The surface this antibody Fv covers is a patchwork of strands and loops: a hydrophobic patch beside a tyrosine, a loop whose backbone is open to hydrogen bonding, and a charged stretch near the N-terminus. It belongs to a plasmid replication protein from the Terrabacteria group. Every structure and binding effect here is computed, and none is measured.

Target sequence: MAKEKARYFTFLLYPESIPSDWELKLELLGVPIAVSPLHDRDKSEVEGQQYKKPHYHVIYVSKNPVTADSVRMKIKRSLGDNSVALVQIIRTSIENTYWTNVK

Starting design: VH: QVQLQQSGAELVKPGASVKLSCKASGYTSTFQLMQWVKQRPGQGLEWIGEILTGLGVPNYNQKFKGKATLTVDTSSSTAYMQLSSLTSEDSAVYYCANFVENGAYWGQGTTLTVSS VL: DVVMTQTPLSLPVSLGDQASISCRSSQSLLDSYGINYLHWYLQKPGQSPKLLIYKASNRASGVPDRFSGSGSGTDFTLKISRVEAEDLGVYFCSQNHYESYTFGGGTKLEIK

Predicted starting complex, target first:
């Protein structure tokens, strides 16, 4: 029943589901965070829909090894209960190009 | 298509420091999770740590905290590992590696010899 | 913290034999989505390790189908159905389920 712990995490934020001051609130978490440019051209897997809803990709680095659910709850307390759904552990390099020019 | 080119062999004295390099090419993303691995002659592989490029944040095997320091230079796409307070136990081949979902890319290795 | 134990340490074979190598982890490598973060590498003398099997049972690109991986949780097996000369070397398992990577001690596949 013990859940895996890690330091590197990724998740999505949707502009429609986060407060207008979301960038400041993330900054106040006091951990290394990277936020991608807004992605509004990623192809959808939903039939009949060409693109996914507009979103940001976020990389989050915890201070100590923690579970993904711990990160998820921390984001919810910062940005609201509906701000984030899935938090994933980064175990391998990210190969796609949507992380260009971060920072 | 990812290629990792490591710096050449090093012969150093005990107590010194050395900085090994690993130049990456073929990547399209700012965020690579570069791994460093030690292999002593006739022994297995030991994970030293990793560094998330783009943010420059390392994560170390506890055994190597204080021994290894991982950094990156994003402008040259080069990762570095500095080893300090060298002893004969640090003599090994050191690899950089980039693990991906369905593959692994390894540098050619750098041989470090610590000898008086 | 995750200890990877390989058996045997040395596996002498004749060409054409079937070979079987075991890897046991001190903790489960199976995540909540049913993925086992266990991988197999071959290292030939003077070369870097090369990935053979990822996530317990998936062959890496270019790996012959005589290599197969199986197992789940804590017990994993690599099989070579008909050993060829190019298969000789040291085999390592590894895990990346938890916060760190760990490797098995290696199994040397060599000719009798």
């Amino acid at each position: 029943m013990a859940k895996e712990k890690a330091r590197y995490f990724t998740f999505l934020l949707y502009p429609e589901s986060i407060p207008s001051d979301w960038e400041l609130k993330l900054e106040l978490l006091g951990v290394p965070i990277a936020v991608s440019p807004l992605h509004d051209r990623d192809k959808s897997e939903v039939e009949g829909q060409q693109y996914k809803k507009p979103h940001y990709h976020v990389i989050y680095v915890s201070k100590n090894p923690v579970t993904a659910d711990s990160v998820r709850m921390k984001i919810k307390r910062s940005l609201g209960d509906n701000s984030v759904a899935l938090v994933q552990i980064i175990r391998t390099s990210i190969e796609n190009t949507y992380w260009t020019n971060v920072k | 298509q990812v290629q990792l080119q490591q710096s050449g062999a090093e012969l150093v004295k005990p107590g010194a420091s050395v900085k090994l390099s690993c130049k990456a090419s073929g990547y399209t993303s700012t965020f690579q999770l570069m791994q460093w691995v030690k292999q002593r002659p006739g022994q297995g592989l030991e994970w030293i740590g990793e560094i998330l490029t783009g943010l420059g944040v390392p994560n170390y095997n506890q055994k190597f905290k204080g021994k290894a320091t991982l950094t990156v230079d994003t402008s040259s796409s080069t990762a570095y590992m500095q080893l300090s307070s060298l002893t004969s136990e640090d003599s090994a081949v050191y690899y950089c590696a980039n693990f991906v979902e369905n593959g692994a890319y390894w540098g050619q290795g750098t041989t470090l010899t610590v000898s008086s | 913290d995750v200890v990877m134990t390989q058996t045997p340490l040395s596996l002498p074979v004749s060409l054409g034999d079937q070979a079987s190598i075991s890897c046991r982890s001190s903790q489960s490598l199976l995540d909540s989505y049913g993925i086992n973060y266990l991988h197999w590498y071959l290292q030939k003398p003077g070369q870097s390790p090369k990935l053979l099997i990822y996530k317990a049972s998936n062959r890496a690109s270019g790996v012959p189908d005589r290599f197969s991986g199986s197992g789940s949780g804590t017990d994993f097996t690599l099989k070579i159905s008909r050993v060829e000369a190019e298969d000789l070397g040291v085999y390592f398992c590894s895990q990346n389920h938890y916060e760190s990577y760990t490797f098995g001690g290696g199994t040397k596949l060599e000719i009798k």

Binder residues carry the label HC (heavy chain) or LC (light chain), and unlabelled residues are the target's. Numbering is sequential along each chain. Each round makes substitutions in the current lead, the best design so far, which at first is the starting design.

Round 1. HC Phe31 rests against target Ala34, Ile59, Ile94 and Trp99, and HC Gln32 against Ser93. What do HC F31I and HC Q32R do to target engagement?

Result: Much weaker engagement is predicted, with no reliable binding pose. Isoleucine may fill the hydrophobic patch less well than the ring, or arginine may crowd the target loop.

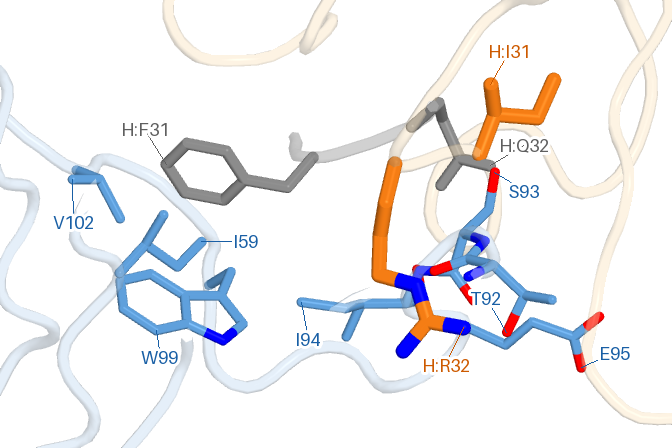
HC F31I and HC Q32R overlaid on the lead's pose near target Ile59, Ser93, Ile94 and Trp99, with old side chains grey, new ones orange and target residues blue. Each close-up shows one of several predicted models, with close polar atoms joined by dashes; the text follows the consensus of the predictions, so the two can differ.

Round 2. HC Glu101 grazes Thr92, and LC Tyr98 lies against Glu4. Are HC E101L and LC Y98I bad news for binding?

Result: Yes, the prediction is far worse. The binder docks differently: HC Leu101 meets Glu23, Thr100 and Val102 and pairs backbones with Asn101, while LC Ile98 just reaches Arg41. Trading a charge for a greasy side chain may encourage this other placement.

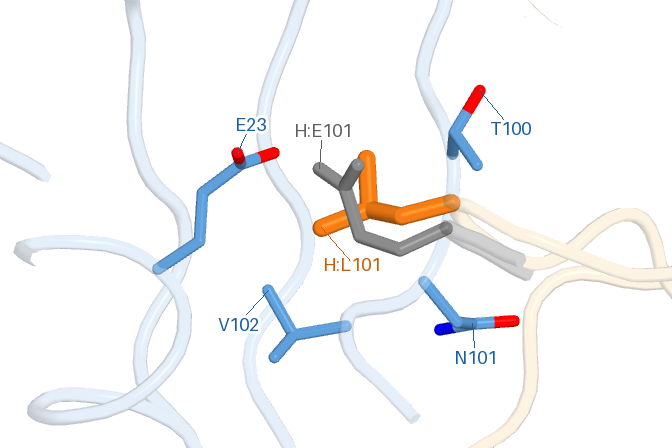
HC E101L near target Glu23, Thr100, Asn101 and Val102, with the old binder overlaid on the new pose.

Round 3. The backbones of HC Pro58 and HC Asn59 hydrogen-bond to Arg7 and Tyr8 respectively, and the asparagine also leans on Tyr8. Is HC P58L with HC N59D affinity-enhancing, affinity-reducing or neutral?

Result: Strongly affinity-reducing, as modelled. No convincing complex emerges. A negative charge beside the tyrosine ring may be costly, though the pair does not isolate it.

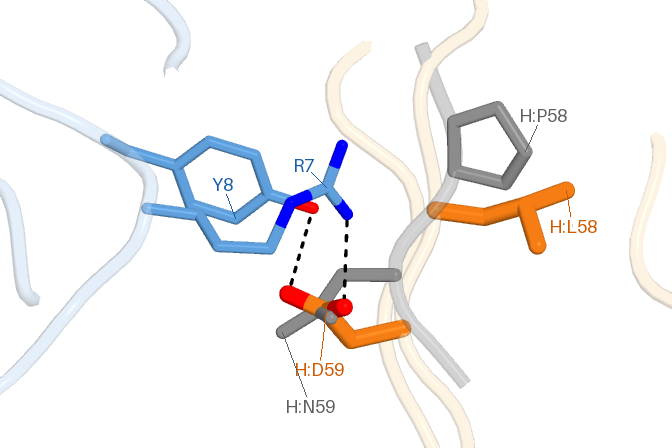
HC P58L and HC N59D beside target Arg7 and Tyr8.

Round 4. HC Leu52 sits against Tyr8, and the HC Pro58 backbone bonds to Arg7. Do HC L52S and HC P58K favour binding or disfavour it?

Result: They heavily disfavour predicted binding, and the pose is uncertain. Serine probably strips hydrophobic cover from Tyr8, while lysine could repel Arg7.

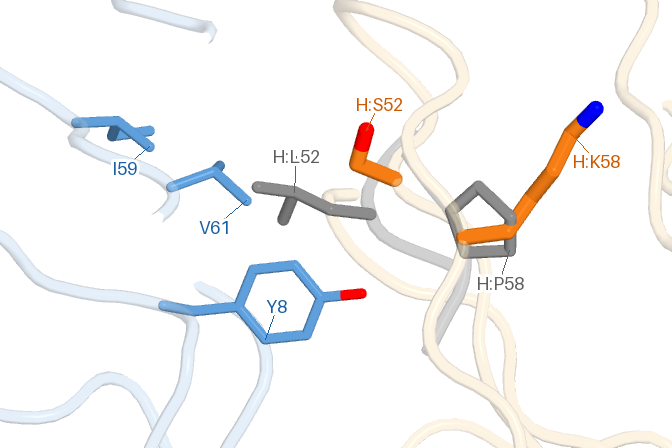
HC L52S and HC P58K overlaid on the lead's pose near target Tyr8, Ile59 and Val61.

Round 5. HC Asn59 contacts Tyr8, and HC Val100 lies against Glu95. With HC N59K and HC V100I, does the binder gain or lose affinity?

Result: It loses a great deal of predicted affinity and has no dependable pose. Isoleucine adds just one carbon, so the long, charged lysine beside Tyr8 seems the likelier cause.

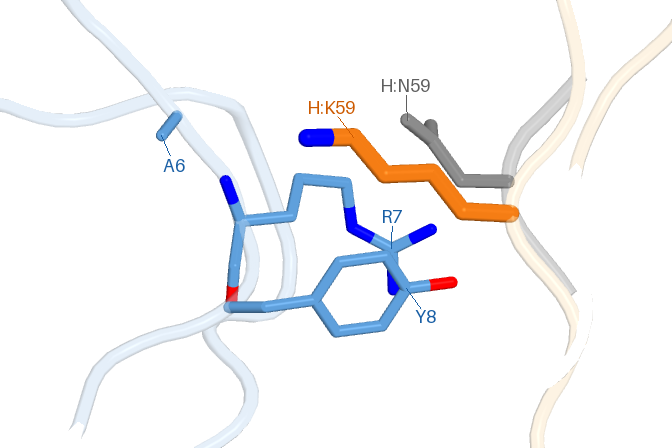
HC N59K overlaid on the lead's pose near target Ala6, Arg7 and Tyr8.

Round 6. HC Thr30 brushes Trp99. HC Leu33 nestles among Tyr8, Ile90, Arg91 and Thr92, its backbone bonded to Ser93. Does binding survive HC T30F and HC L33D intact?

Result: No, it is predicted to weaken sharply, and the binder cannot be placed reliably. Burying aspartate where leucine sits would cost it its surrounding water, a plausible penalty even with Arg91 nearby.

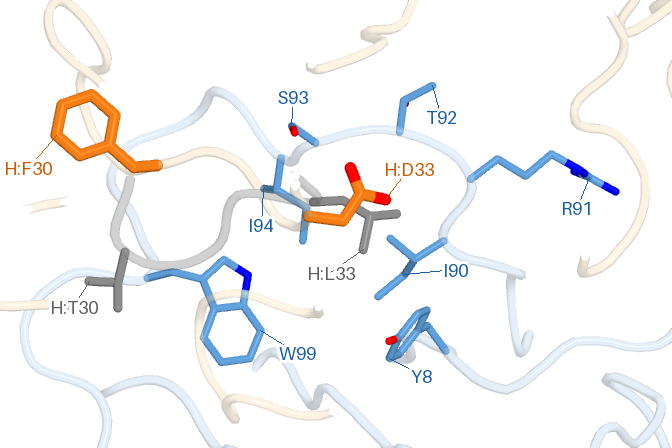
HC T30F and HC L33D overlaid on the lead's pose near target Tyr8, Ile90, Arg91 and Trp99.

Round 7. HC Gln32 rests on Ser93, and HC Asn59 both touches and hydrogen-bonds to Tyr8. How do HC Q32N and HC N59R affect engagement?

Result: Weaker engagement is expected. The shorter HC Asn32 hardly reaches Ser93, and HC Arg59 stays against Tyr8 but loses the backbone bond. HC Leu55 picks up Pro32, while LC His97 and LC Tyr98 stop packing against Glu4. These losses apparently outweigh the gain.

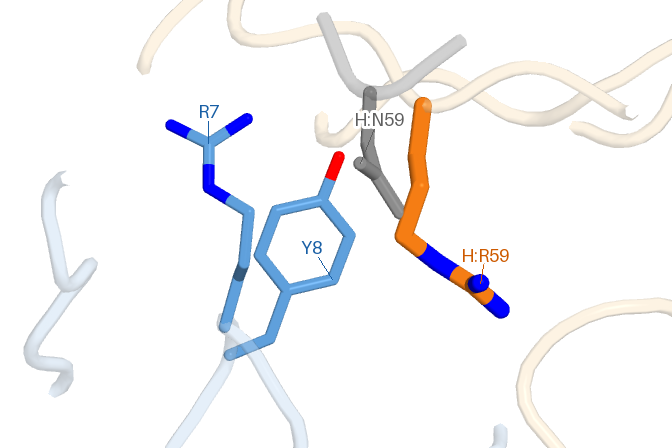
HC N59R beside target Arg7 and Tyr8.

Round 8. HC Leu33, wedged between Tyr8 and the Arg91 loop, bonds to Ser93 through its backbone, as does HC Phe99. Are HC L33P and HC F99Y bad news?

Result: Yes, very bad news for predicted binding, with no trustworthy pose. Proline lacks an amide hydrogen and restricts the backbone, so it could spoil the Ser93 bond as well as leucine's packing.

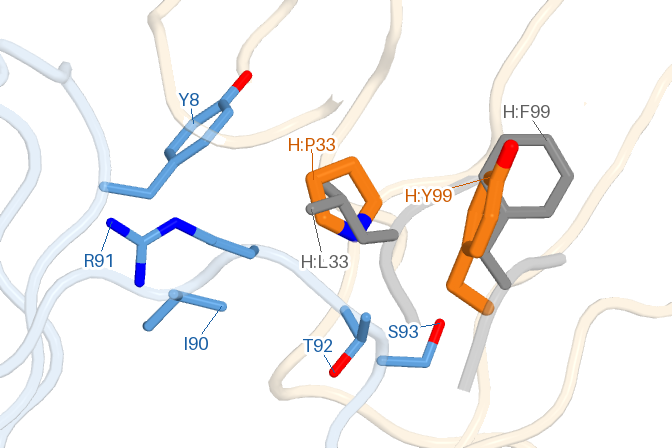
HC L33P and HC F99Y overlaid on the lead's pose near target Tyr8 and Ile90 to Ser93.

Round 9. HC Gln32 contacts Ser93, while HC Glu101 only skims Thr92. Would you class HC Q32T with HC E101T as affinity-enhancing, affinity-reducing or neutral?

Result: Severely affinity-reducing in the prediction, with the pose unresolved. Threonine may lack glutamine's reach. Losing the glutamate could also matter, although its faint contact does not explain why.

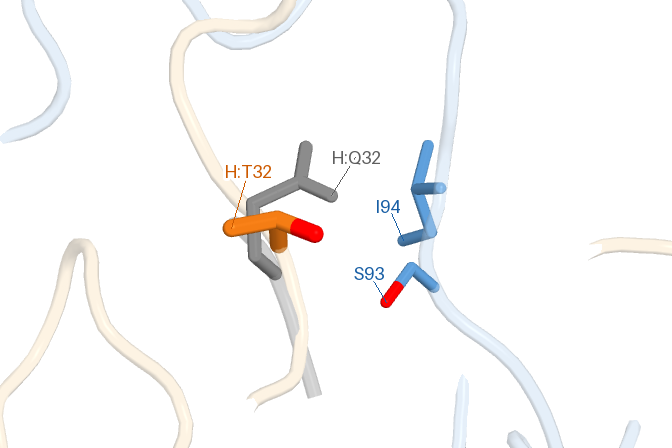
HC Q32T overlaid on the lead's pose near target Ser93 and Ile94.

Round 10. LC Asn96 and LC His97 both hydrogen-bond to Arg91, and the histidine also lies against Glu4. Do LC N96W and LC H97P favour or disfavour binding?

Result: They greatly disfavour it, as computed. The pose shifts, and neither position holds Arg91 any longer. LC Trp96 merely brushes Thr92, LC Pro97 scarcely meets Glu4, and LC Tyr98 leaves Glu4. Added bulk and a stiffened backbone probably distort the loop that receives the arginine.

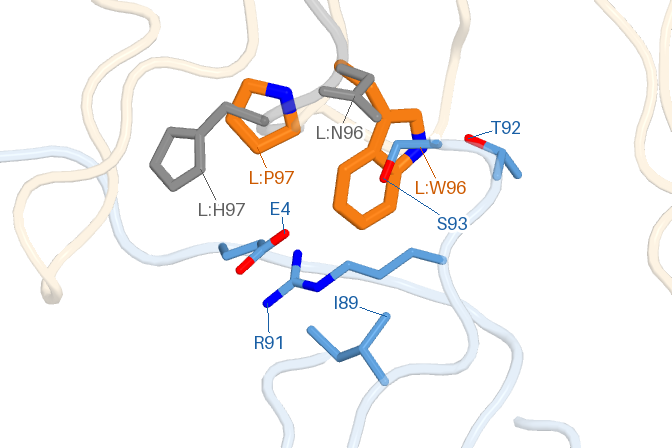
LC N96W and LC H97P near target Glu4, Arg91 and Thr92.

Round 11. HC Ile51 makes glancing contact with Tyr8, and HC Phe99 pairs backbones with Ser93. Is affinity gained or lost with HC I51Y and HC F99Q?

Result: Much of the predicted affinity is lost, and no credible pose remains. Target contacts offer little explanation, but the larger tyrosine may disturb its own loop.

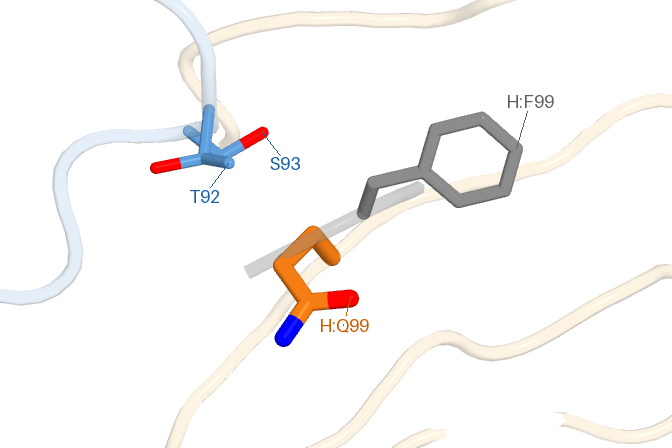
HC F99Q overlaid on the lead's pose near target Thr92 and Ser93.

Round 12. HC Thr30 just reaches Trp99, and LC Tyr37 lies against Arg91 and hydrogen-bonds to it. Does binding survive HC T30P and LC Y37W intact?

Result: Yes, and it is predicted to improve, so both enter the current lead. HC Pro30 now packs against Trp99. LC Trp37 stays on Arg91 without the hydrogen bond, and LC Tyr98 loses Glu4. Proline stacks well on aromatic rings, and tryptophan offers arginine a broad electron-rich face, so either could supply the gain.

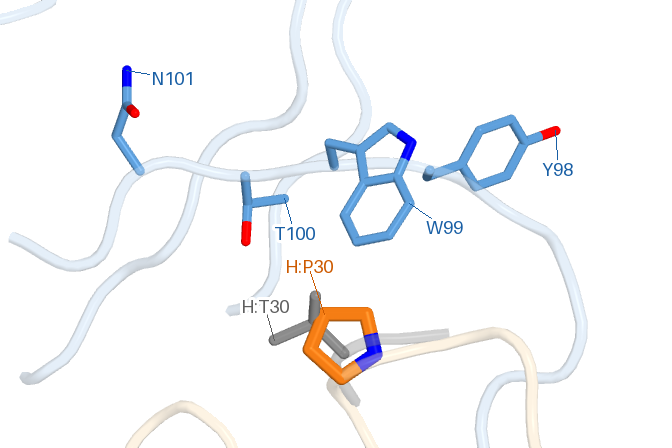
HC T30P beside target Tyr98, Trp99, Thr100 and Asn101.

Round 13. HC Pro58 and HC Phe99 use their backbones to hold Arg7 and Ser93 respectively. What do HC P58L and HC F99Q mean for engagement?

Result: Little change is predicted, and the lead stays. Both backbone bonds persist, and HC Gln99 adds contact with Thr92. New hydrogen bonds from HC Glu50 to Tyr8 and LC Ser32 to Glu4 may offset those lost from HC Val57 and HC Asn59 to Tyr8. This tolerance casts suspicion on the partner substitutions in rounds 3 and 11, though the lead has since changed.

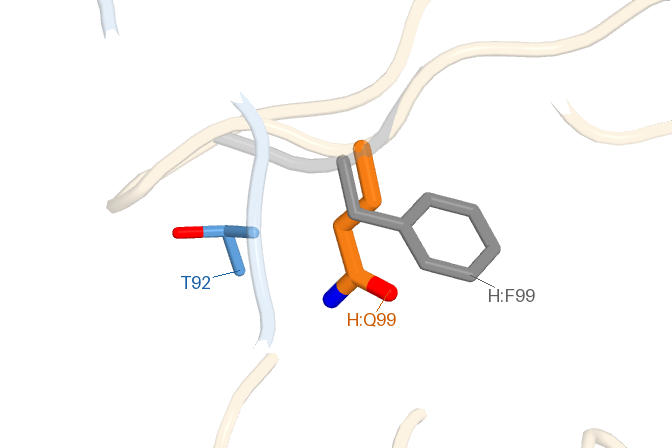
HC F99Q beside target Thr92.

Round 14. In the current lead, LC Ser32 grazes Glu4 and LC Glu99 rests on Pro65. Are LC S32Y and LC E99W bad news for binding?

Result: Neither good nor bad, by prediction, and they are not kept. LC Tyr32 reaches Met1, while LC Trp99 covers Lys5, Ala6 and Pro65 and pairs backbones with Lys5. The target's N-terminus may be too mobile or exposed for extra contact to pay.

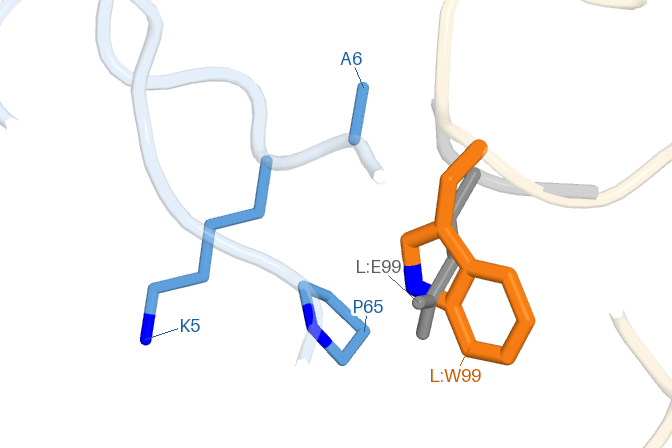
LC E99W beside target Lys5, Ala6 and Pro65.

Round 15. HC Phe31 now sits on Ala34, Ile59 and Ile94, pairing backbones with Ile94, and HC Leu33 lies against Tyr8 and Arg91. Is HC F31M with HC L33Y affinity-enhancing, affinity-reducing or neutral?

Result: Strongly affinity-reducing, as computed. HC Met31 touches Ile59 and Trp99 but gives up Ala34 and Ile94. HC Tyr33 keeps Tyr8 and trades Arg91 for Ile90, Thr92 and Ser93. HC Ser29, HC Gln32 and HC Asn59 also lose interactions, suggesting that the new shapes unsettle their surroundings.

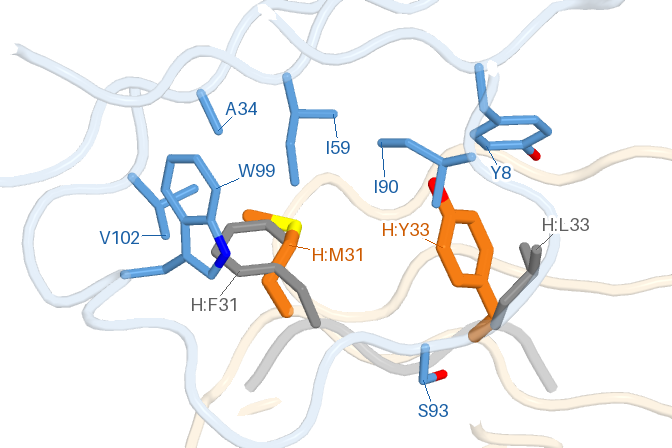
HC F31M and HC L33Y near target Tyr8, Ala34, Ile59, Ile90 and Trp99.

Round 16. HC Val100 touches Glu95, while LC His97 lies against Glu4 and bonds to Arg91 through its backbone. Do HC V100T and LC H97F favour binding or disfavour it?

Result: They favour predicted binding, and both join the current lead. HC Thr100 keeps Glu95, and LC Phe97 retains the histidine's contacts while adding packing against Arg91. HC Leu55 gains Pro32, LC Tyr98 regains Glu4, and LC Asp31 no longer sits near that like-charged glutamate. A phenyl face may suit the arginine, and a hydroxyl the polar surroundings of Glu95, but neither is tested alone.

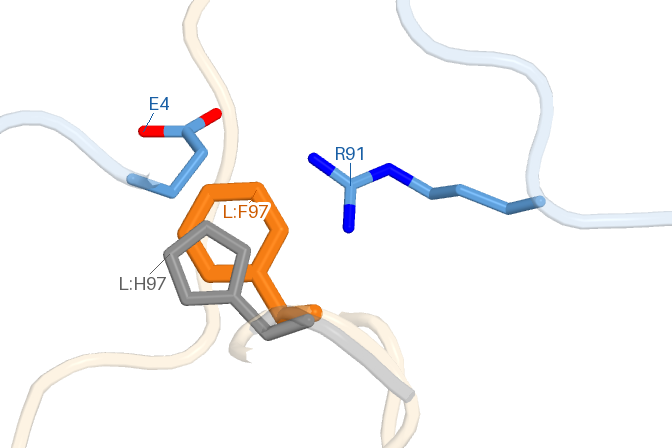
LC H97F beside target Glu4 and Arg91.

Round 17. LC Ile35 has no consistent target contact, and LC Glu99 now only skims Lys5. With LC I35T and LC E99T, does the binder gain or lose affinity?

Result: Neither; predicted affinity is roughly conserved, and the lead stays. LC Thr35 finds no steady partner and LC Thr99 still skims Lys5, so both positions appear peripheral.

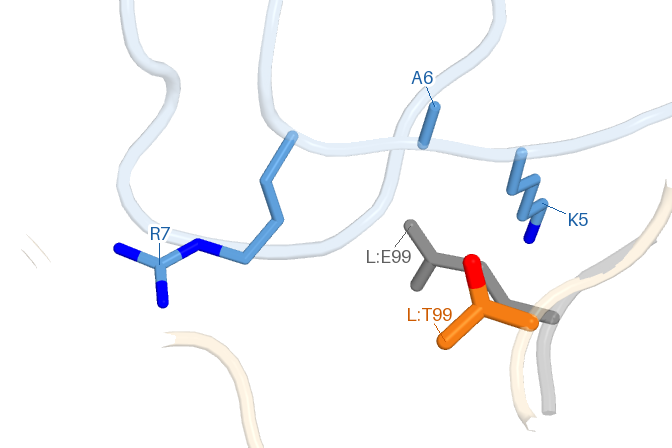
LC E99T near target Lys5, Ala6 and Arg7.

Round 18. HC Leu33 contacts Tyr8, Ile90, Arg91 and Thr92, while LC Ile35 has no regular partner. Does binding survive HC L33F and LC I35T intact?

Result: No, it is predicted to weaken, and neither is kept. HC Phe33 retains the backbone bond to Ser93 but loses Arg91. HC Asn59 loses its bond to Tyr8, and LC Tyr98 leaves Glu4. Since LC I35T still makes no steady contact and appears harmless in round 17, the bulkier ring is the likely cause.

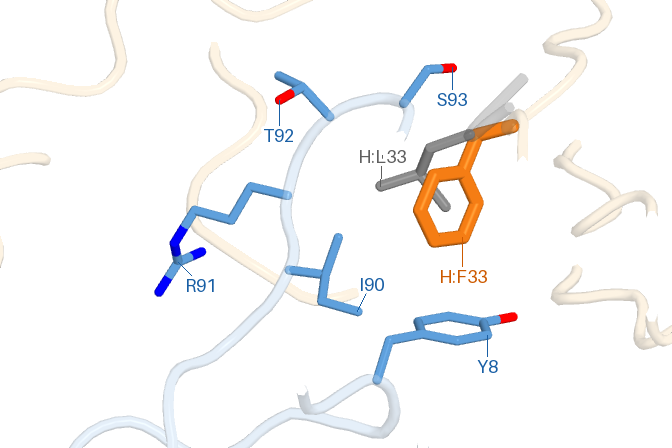
HC L33F among target Tyr8 and Ile90 to Ser93.

The best design overall is the lead from round 16, carrying HC T30P, HC V100T, LC Y37W and LC H97F. It is predicted to bind better than the starting design, and its modelled interface is moderately confident.

Final design: VH: QVQLQQSGAELVKPGASVKLSCKASGYTSPFQLMQWVKQRPGQGLEWIGEILTGLGVPNYNQKFKGKATLTVDTSSSTAYMQLSSLTSEDSAVYYCANFTENGAYWGQGTTLTVSS VL: DVVMTQTPLSLPVSLGDQASISCRSSQSLLDSYGINWLHWYLQKPGQSPKLLIYKASNRASGVPDRFSGSGSGTDFTLKISRVEAEDLGVYFCSQNFYESYTFGGGTKLEIK

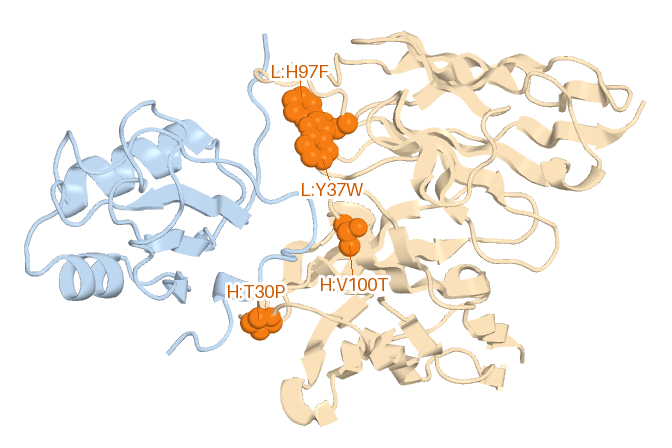
The whole final complex, with the target pale blue, the binder pale orange and side chains that differ from the start as orange spheres.

What does this target want from a binder? The predictions favour a heavy chain that hydrogen-bonds along Ser93 to Glu95, with closely fitted hydrophobic side chains alongside. HC Phe31 covers Ala34, Ile59, Ile94 and Trp99, HC Pro30 adds to the cover on Trp99, and HC Leu33 fits between Tyr8 and the Arg91 loop. HC Gln32 supplies polar reach to Ser93, and a small side chain such as HC Thr100 suits Glu95. Around Tyr8, they favour keeping hydrophobic HC Leu52 and neutral HC Asn59. On the light chain, they favour aromatic faces against Arg91, from LC Trp37 and LC Phe97, with the backbone bonds from LC positions 96 and 97 preserved.

Because the substitutions come in pairs, each preference is an inference. With that caution, the predictions argue against charge, proline or an aromatic ring at HC 33, losing the ring at HC 31, replacing glutamine at HC 32, charge at HC 59, and bulk combined with proline at LC 96 and 97. Extra contact with the target's N-terminus from LC 32 and 99 is tolerated but brings no predicted gain.